Q: The target is Carrier domain-containing protein, or one domain of it: MAVIDFARTSFPDDAAWHLQISGGLDSATMGSLLLLVNERNSATAGAFQKASKPGPVDRIVLSAVYADAARIMVEHALNQDDFTEDTDFPEGSLGATLLNLVEQLFPGQSITDIRLRRQQSPALFASDLQAAVKIFKV

The starting design is a 64-residue minibinder: SKEKLAFIAWLKFLADFNFNLKPGESRKFPGFEVRMDEDGTFEVDVDPSLTEEEIEEFFRRAFQ

A model of the two together, with the target as the first chain:
């Protein structure tokens, strides 16, 4: 991750964070995911600076960031045609990490069924994600 | 440093999804340990002497 000034980037100046996902599903996870935090957002930057001893507000902010990161990762995975239960992803790859994430959030559910739920009821799927990540349960 | 601690917090988030620990379970790796407390709280303890580059390398190996 990095803390940067979004005014010096192509991102919206007032965005609080951005999760950059790059490379294909066979790419190494550690090189594929970059969390960018806007230094101008004092609540978010401050929460990460205090991450070892967060106060109550810092824990809420971190919960929101991580819930949104998990949502973006799930959405990215479901948008990849080669993201299936039958795909044999290398260990330490983005695809393997995303399979583990999806199984942790939606245990025992097939990727096909999850895609149908998202397509049929996008607003309910967003609520399902909030529940699965246990947002604000800090 | 504050930057190192923020980096560890992000790695903890990623590690929670990568390791499938049950409550009360733990695993020890070179440079760090992951554990799931009995209440379902995931924790990561990193050797405080490691640099960010060393931490990244050890986590990358453990993800494999």
């Amino acid at each position: 991750m990095a803390v940067i000034d979004f005014a010096r980037t192509s991102f919206p100046d007032d965005a609080a964070w951005h999760l950059q996902i790059s490379g294909g599903l066979d790419s190494a996870t550690m090189g594929s995911l970059l969390l960018l935090v806007n230094e101008r957002n004092s609540a978010t930057a401050g929460a990460f600076q205090k991450a070892s001893k967060p106060g109550p507000v810092d824990r809420i902010v971190l919960s929101a960031v991580y819930a949104d990161a998990a949502r973006i990762m799930v959405e990215h995975a479901l948008n990849q045609d080669d993201f299936t239960e039958d795909t044999d992803f290398p260990e330490g790859s983005l695809g393997a990490t995303l399979l583990n994430l999806v199984e942790q959030l939606f245990p025992g559910q097939s990727i096909t069924d999850i895609r149908l739920r998202r397509q049929q009821s996008p607003a309910l799927f967003a609520s399902d994600l909030q529940a699965a990540v246990k947002i604000f349960k800090v | 440093s504050k930057e190192k601690l923020a980096f560890i917090a992000w790695l903890k988030f990623l590690a929670d999804f990568n390791f499938n620990l049950k409550p009360g379970e733990s695993r020890k790796f070179p440079g760090f340990e992951v554990r799931m407390d009995e209440d379902g709280t995931f924790e990561v303890d990193v050797d405080p002497s490691l640099t960010e580059e060393e931490i990244e390398e050890f986590f990358r190996r453990a993800f494999q």

How does it sit on the target?

A: Mainly through its first helix. Binder W10 lies among target M1, L19, L35, Y66 and A69, binder F13 covers target Y66, A69, A70 and M73, and binder F17 meets target L101 and Q104. Further along the binder, R60 and F63 reach target M30. All structures and binding effects here are computed estimates, untested by experiment.

Q: Trial 1 changes the binder's W to R at position 10. Does that loosen its hold?

A: Yes, the predicted hold is reduced. Tryptophan occupies a largely nonpolar pocket, whereas arginine has no reliable placement, probably because burying its charge is costly. The starting design remains the parent sequence, the one each change builds on.

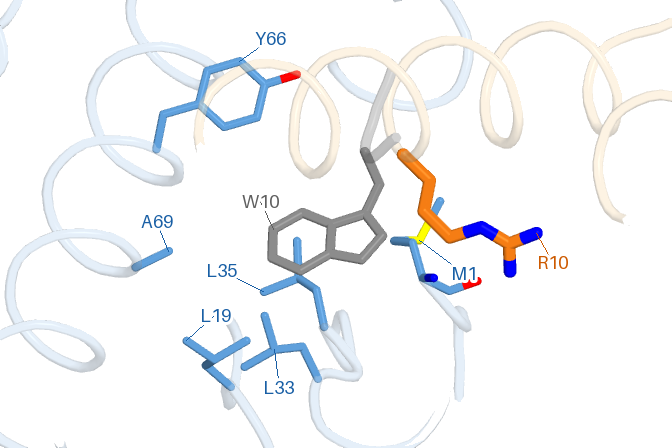
W to R at binder position 10, with the old side chain gray, the new one orange, and target residues including L19, L35 and Y66 blue. Dashes in these pictures mark polar contacts in a single prediction; the description keeps to bonds found in a majority of the models.

Q: Is trial 2, W to I at position 10, likely to gain or lose affinity?

A: Likely to lose it. Isoleucine cannot be placed with confidence either. It is nonpolar but much smaller, suggesting that hydrophobicity alone does not satisfy this pocket.

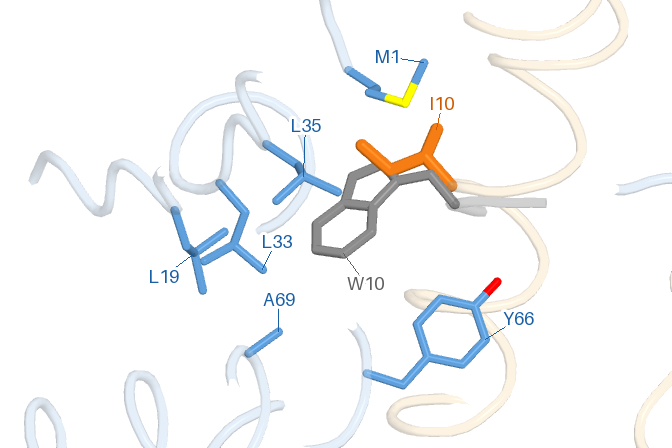
W to I at binder position 10, with target L19, L35 and Y66.

Q: Characterise the outcome of trial 3, F to L at position 7.

A: Predicted binding improves greatly, and this becomes the parent sequence. Both side chains only graze target M1. Binder A9 gains contact with target F48 while binder L5 eases off target S52. The helix may settle differently, but these contacts hardly explain so large a gain.

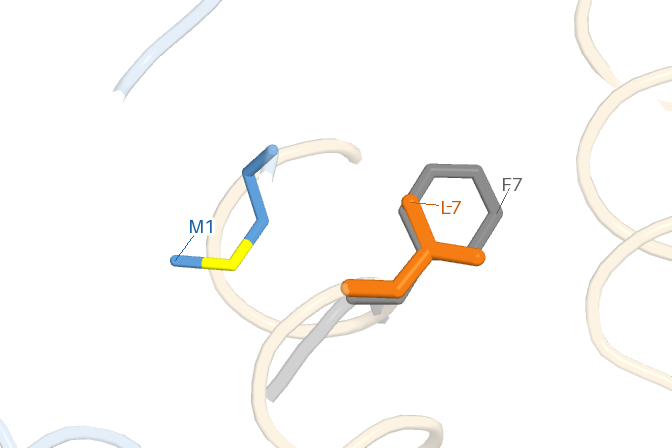
F to L at binder position 7, with target M1.

Q: What happens to binding in trial 4, R to M at position 60?

A: It is expected to stay put, so R60 remains. Both residues lean on target M30 from the binder's second helix, which suggests the contact needs no charge.

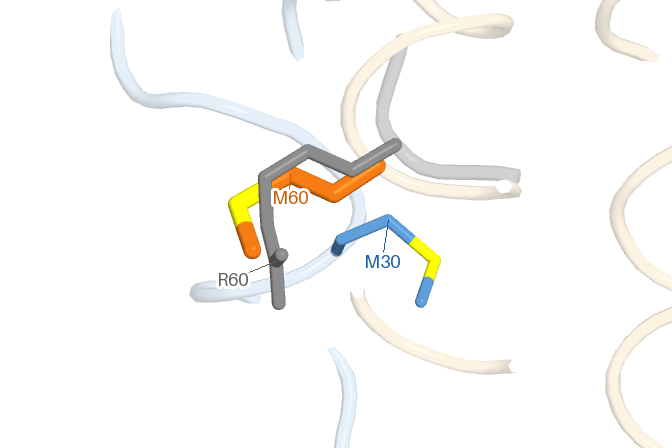
R to M at binder position 60, with target M30.

Q: Does trial 5, Q to K at position 64, bind more tightly than the parent sequence?

A: No, modelled binding is essentially unchanged, and Q64 stays. Either residue merely brushes target E91 and G92, with no sign of lysine forming a salt bridge to the glutamate.

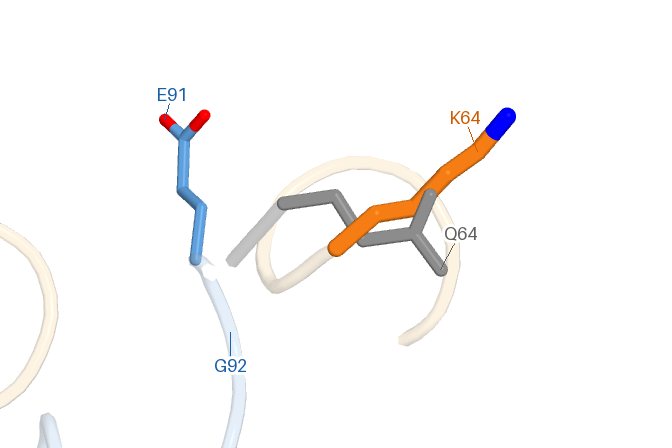
Q to K at binder position 64, with target E91 and G92.

Q: In trial 6, does L to A at position 5 reduce the hold?

A: No, the predicted hold becomes firmer, and the change is carried forward. Leucine skims target F48, Q49 and S52; alanine skims these and A51. Binder A6 gains a backbone hydrogen bond with target F48, while binder F63 loses one with target G92. A small, helix-friendly residue may let this end sit closer.

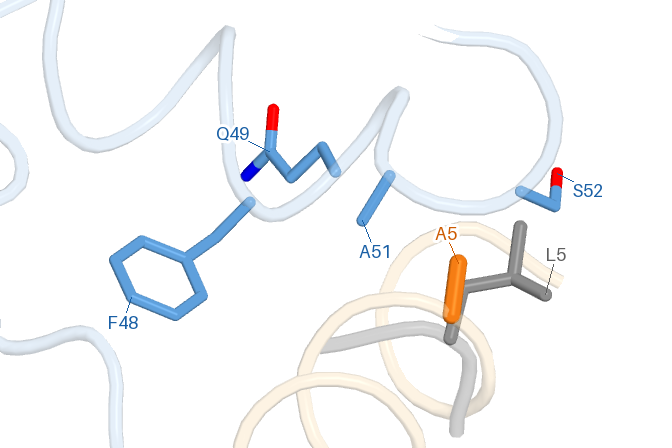
L to A at binder position 5, with target F48, Q49, A51 and S52.

Q: Should trial 7, V to A at position 34, gain or lose affinity?

A: Likely neither, so the parent sequence stands. Neither residue makes lasting contact with the target from this strand. The backbone bond between binder F63 and target G92 returns, without evident benefit.

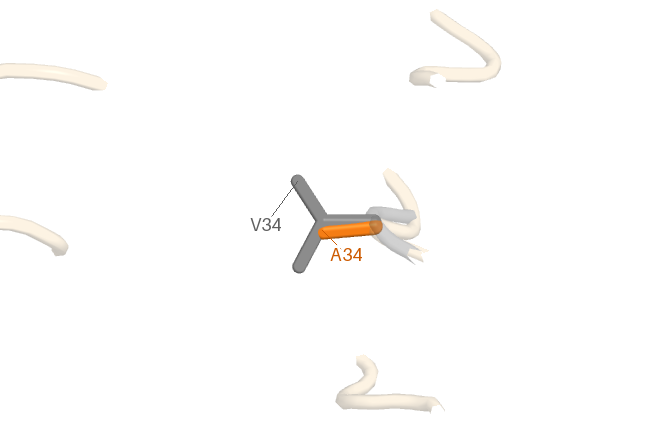
V to A at binder position 34, with no target residue near enough to draw.

Q: How would you characterise trial 8, F to D at position 63?

A: Predicted binding is severely impaired. Phenylalanine in this loop rests against target T29 and M30, while aspartate meets only target G92. Binder A6 loses its bond to target F48, and binder A9 and F13 lose packing on target F48 and M73, respectively. Removing a nonpolar anchor may unsettle the wider interface.

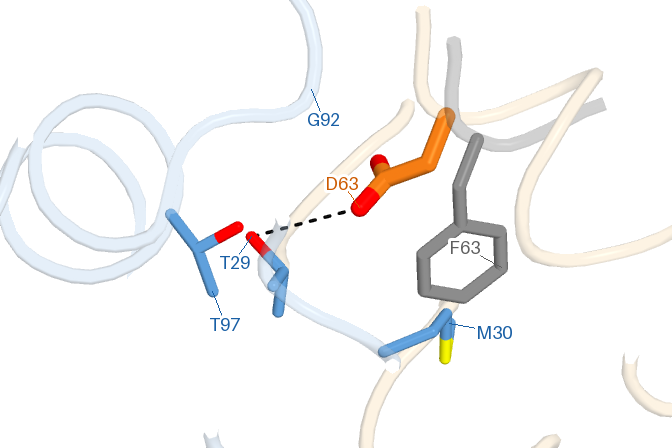
F to D at binder position 63, with target T29, M30, G92 and T97.

Q: Trial 9 introduces W to F at position 10. What happens to binding?

A: It decreases sharply in the prediction. Tryptophan touches target M1, L19, L35 and A69; phenylalanine keeps only M1 and L35. The smaller ring apparently cannot span the pocket, despite being aromatic.

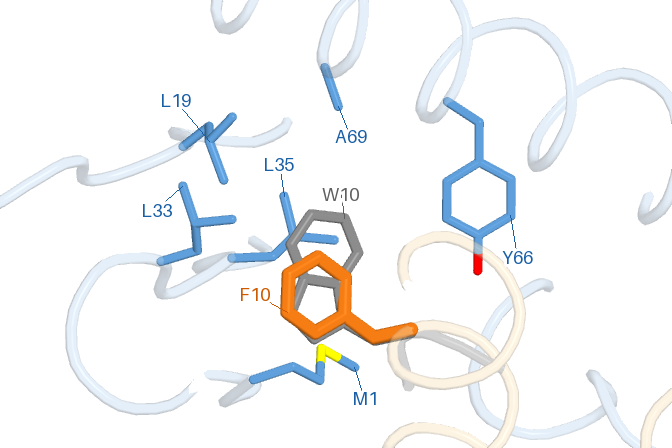
W to F at binder position 10, with target M1, L19, L35 and A69.

Q: Does trial 10, F to I at position 13, bind more tightly than the parent sequence?

A: Yes, it is predicted to bind far more tightly, and it becomes the parent sequence. Isoleucine keeps target Y66 but gives up A69, A70 and M73. Binder L14 now reaches target L33, and binder D16 packs against and hydrogen-bonds to target Y66, which loses its bond to binder A9. Less bulk here may let the neighbours fit better.

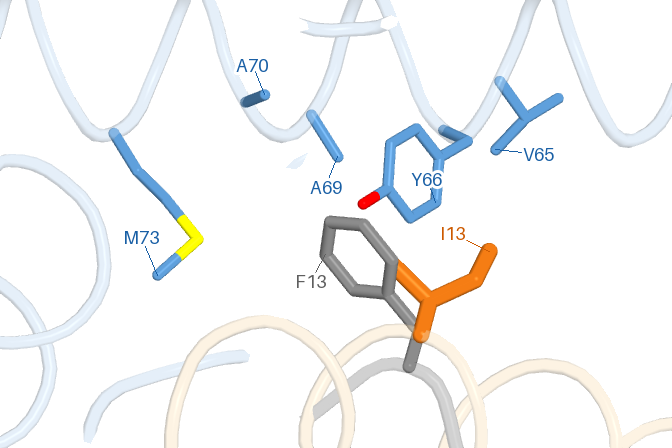
F to I at binder position 13, with target Y66, A69, A70 and M73.

Q: Does W to K at position 10, in trial 11, weaken the hold?

A: Yes, the computed hold is greatly reduced. Lysine finds no dependable position where tryptophan meets target M1, L19, L35 and A69. A flexible, charged chain seems a poor substitute for a broad ring.

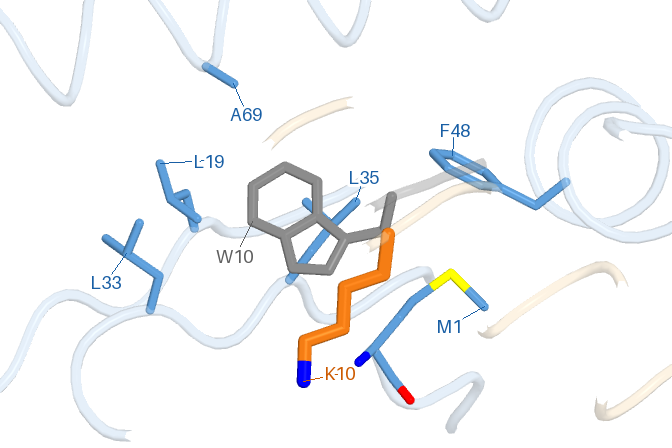
W to K at binder position 10, with target M1, L19, L35 and A69.

Q: Assess trial 12, F to L at position 17. Is affinity gained or lost?

A: Likely lost. In the parent sequence, F17 now covers target Y66, A69, A70, M73 and L101, including the patch binder F13 once touched. Leucine misses A69, M73 and the backbone bond to L101, presumably for lack of reach. Binder D16 also loses its hydrogen bonds, and extra packing by binder I13 does not compensate.

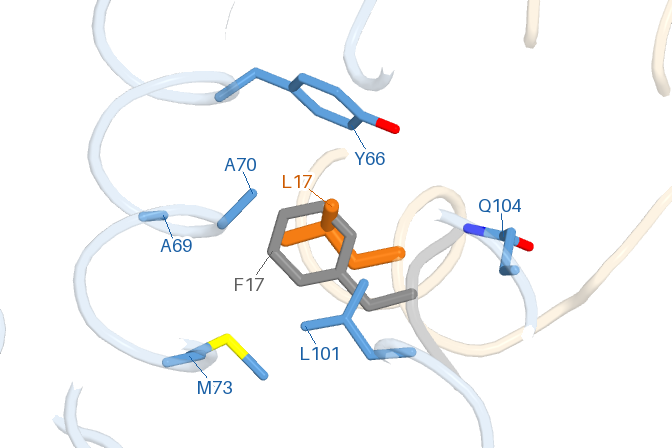
F to L at binder position 17, with target Y66, A69, M73 and L101.

Q: Characterise trial 13, N to L at position 18.

A: Modelled binding is impaired. Leucine keeps the packing against target T97 and the backbone bond to target N100, but its side chain cannot make asparagine's hydrogen bond to T97. That polar pairing probably matters, though binder L14 and F63 also lose contacts.

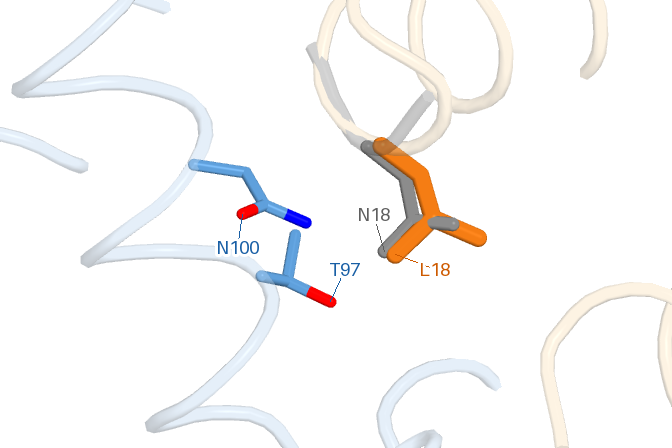
N to L at binder position 18, with target T97 and N100.

Q: What does trial 14, A to V at position 6, do to binding?

A: Binding is predicted to decrease. Valine keeps target M1 and F48 and adds Q49, but loses the backbone hydrogen bond with F48. Its branched side chain may hold the helix too far out.

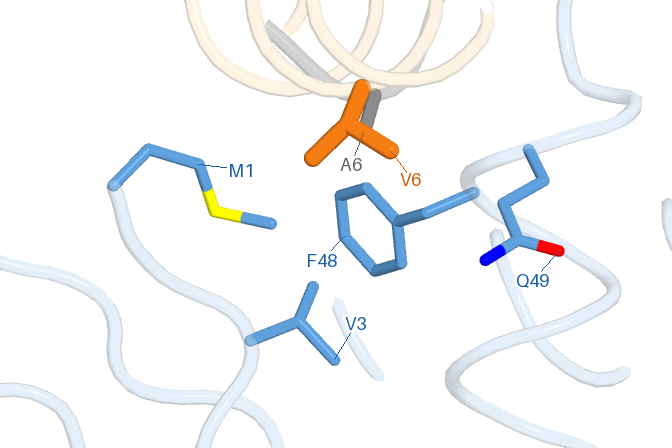
A to V at binder position 6, with target M1, F48 and Q49.

Q: Is trial 15, W to M at position 10, tighter than the parent sequence?

A: No, computed binding is much weaker. Methionine keeps target M1 and L35 but trades L19 and A69 for V37 and F48. A slender chain can find other neighbours, yet seemingly cannot fill the space as tryptophan does.

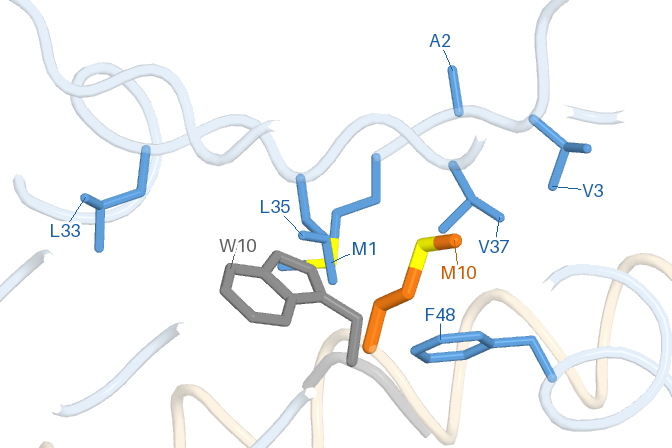
W to M at binder position 10, with target M1, L35, V37 and F48.

Q: Does trial 16, F to S at position 17, reduce the hold?

A: Yes, the predicted hold is far looser. Serine retains the backbone bond and packing with target L101 but abandons Y66, A69, A70 and M73. Small and polar, it covers even less than leucine, which fits the larger loss.

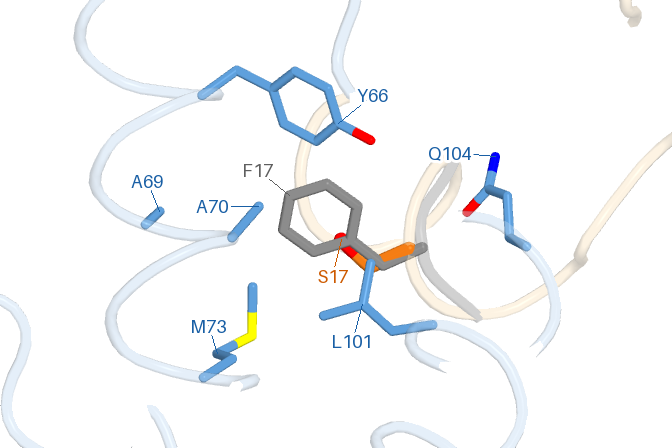
F to S at binder position 17, with target Y66, A69, A70, M73 and L101.

Q: Is affinity likely to rise or fall in trial 17, D to R at position 16?

A: Likely to fall. Arginine preserves aspartate's contacts with target Y66 and Q104, so the cause may lie elsewhere: binder W10, L14 and N18 lose packing against target A69, L33 and T97, respectively.

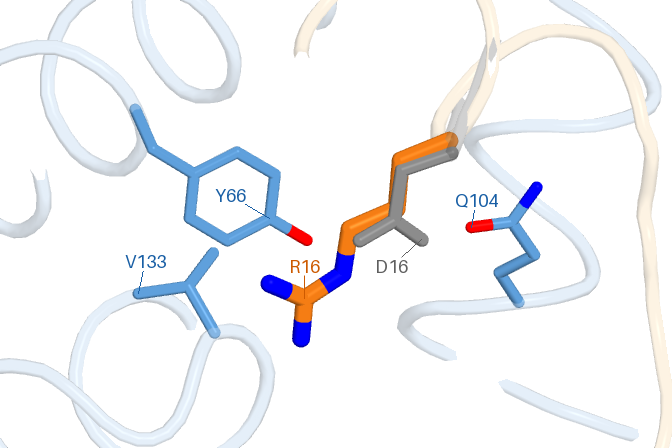
D to R at binder position 16, with target Y66, Q104 and V133.

Q: Describe the outcome of trial 18, K to H at position 2.

A: Predicted binding is about unchanged, and K2 stays. Both side chains lie against target Q49, a contact that appears undemanding.

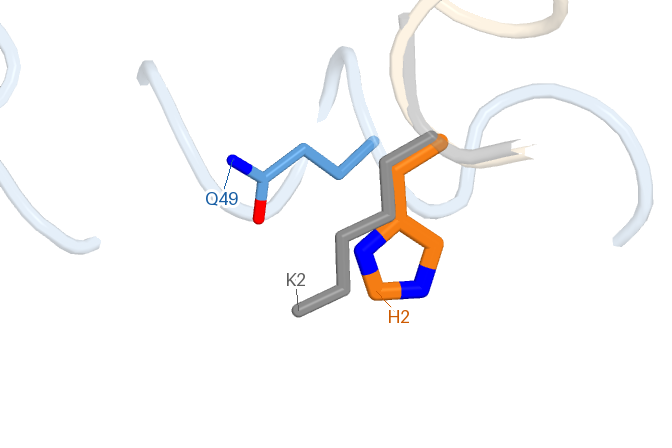
K to H at binder position 2, with target Q49.

Q: What happens in trial 19, with D to P at position 16?

A: Expected binding drops steeply. The backbone bond to target Q104 survives, but the hydrogen bond and packing with target Y66 disappear, and binder W10 and F17 both lose target A69. Proline lacks a backbone amide hydrogen and probably distorts the helix.

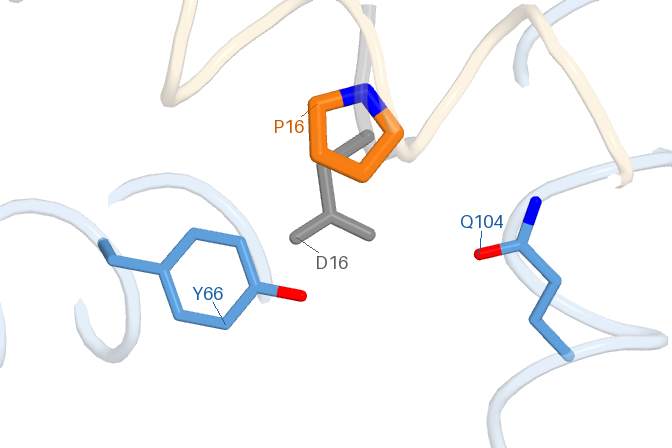
D to P at binder position 16, with target Y66 and Q104.

Q: Which design comes out best overall?

A: The one from trial 10, predicted to bind far better than the start. It carries L to A at position 5, F to L at position 7 and F to I at position 13: SKEKAALIAWLKILADFNFNLKPGESRKFPGFEVRMDEDGTFEVDVDPSLTEEEIEEFFRRAFQ

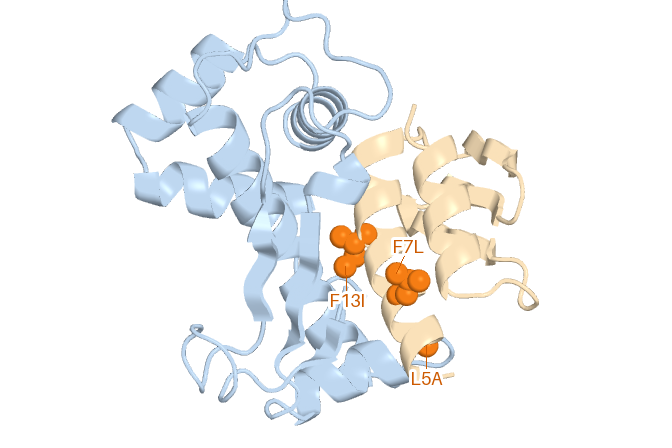
The final complex, with the target pale blue, the binder pale orange, and the side chains that differ from the start as orange spheres.

Q: What does this target want from a binder?

A: The predictions favor a helix with large aromatic anchors: W10 in the pocket of target M1, L19, L35 and A69, and F17 across target Y66, A69, A70, M73 and L101. Around them, they prefer modest bulk, as in binder A5, A6, L7 and I13. Binder D16 and N18 supply hydrogen bonds to target Y66 and T97, and binder F63 adds nonpolar support at target T29. Binder positions 2, 34, 60 and 64 tolerate the changes tried.

The predictions argue against shrinking or charging position 10, shrinking position 17, enlarging position 6, or placing arginine or proline at 16, leucine at 18 or aspartate at 63.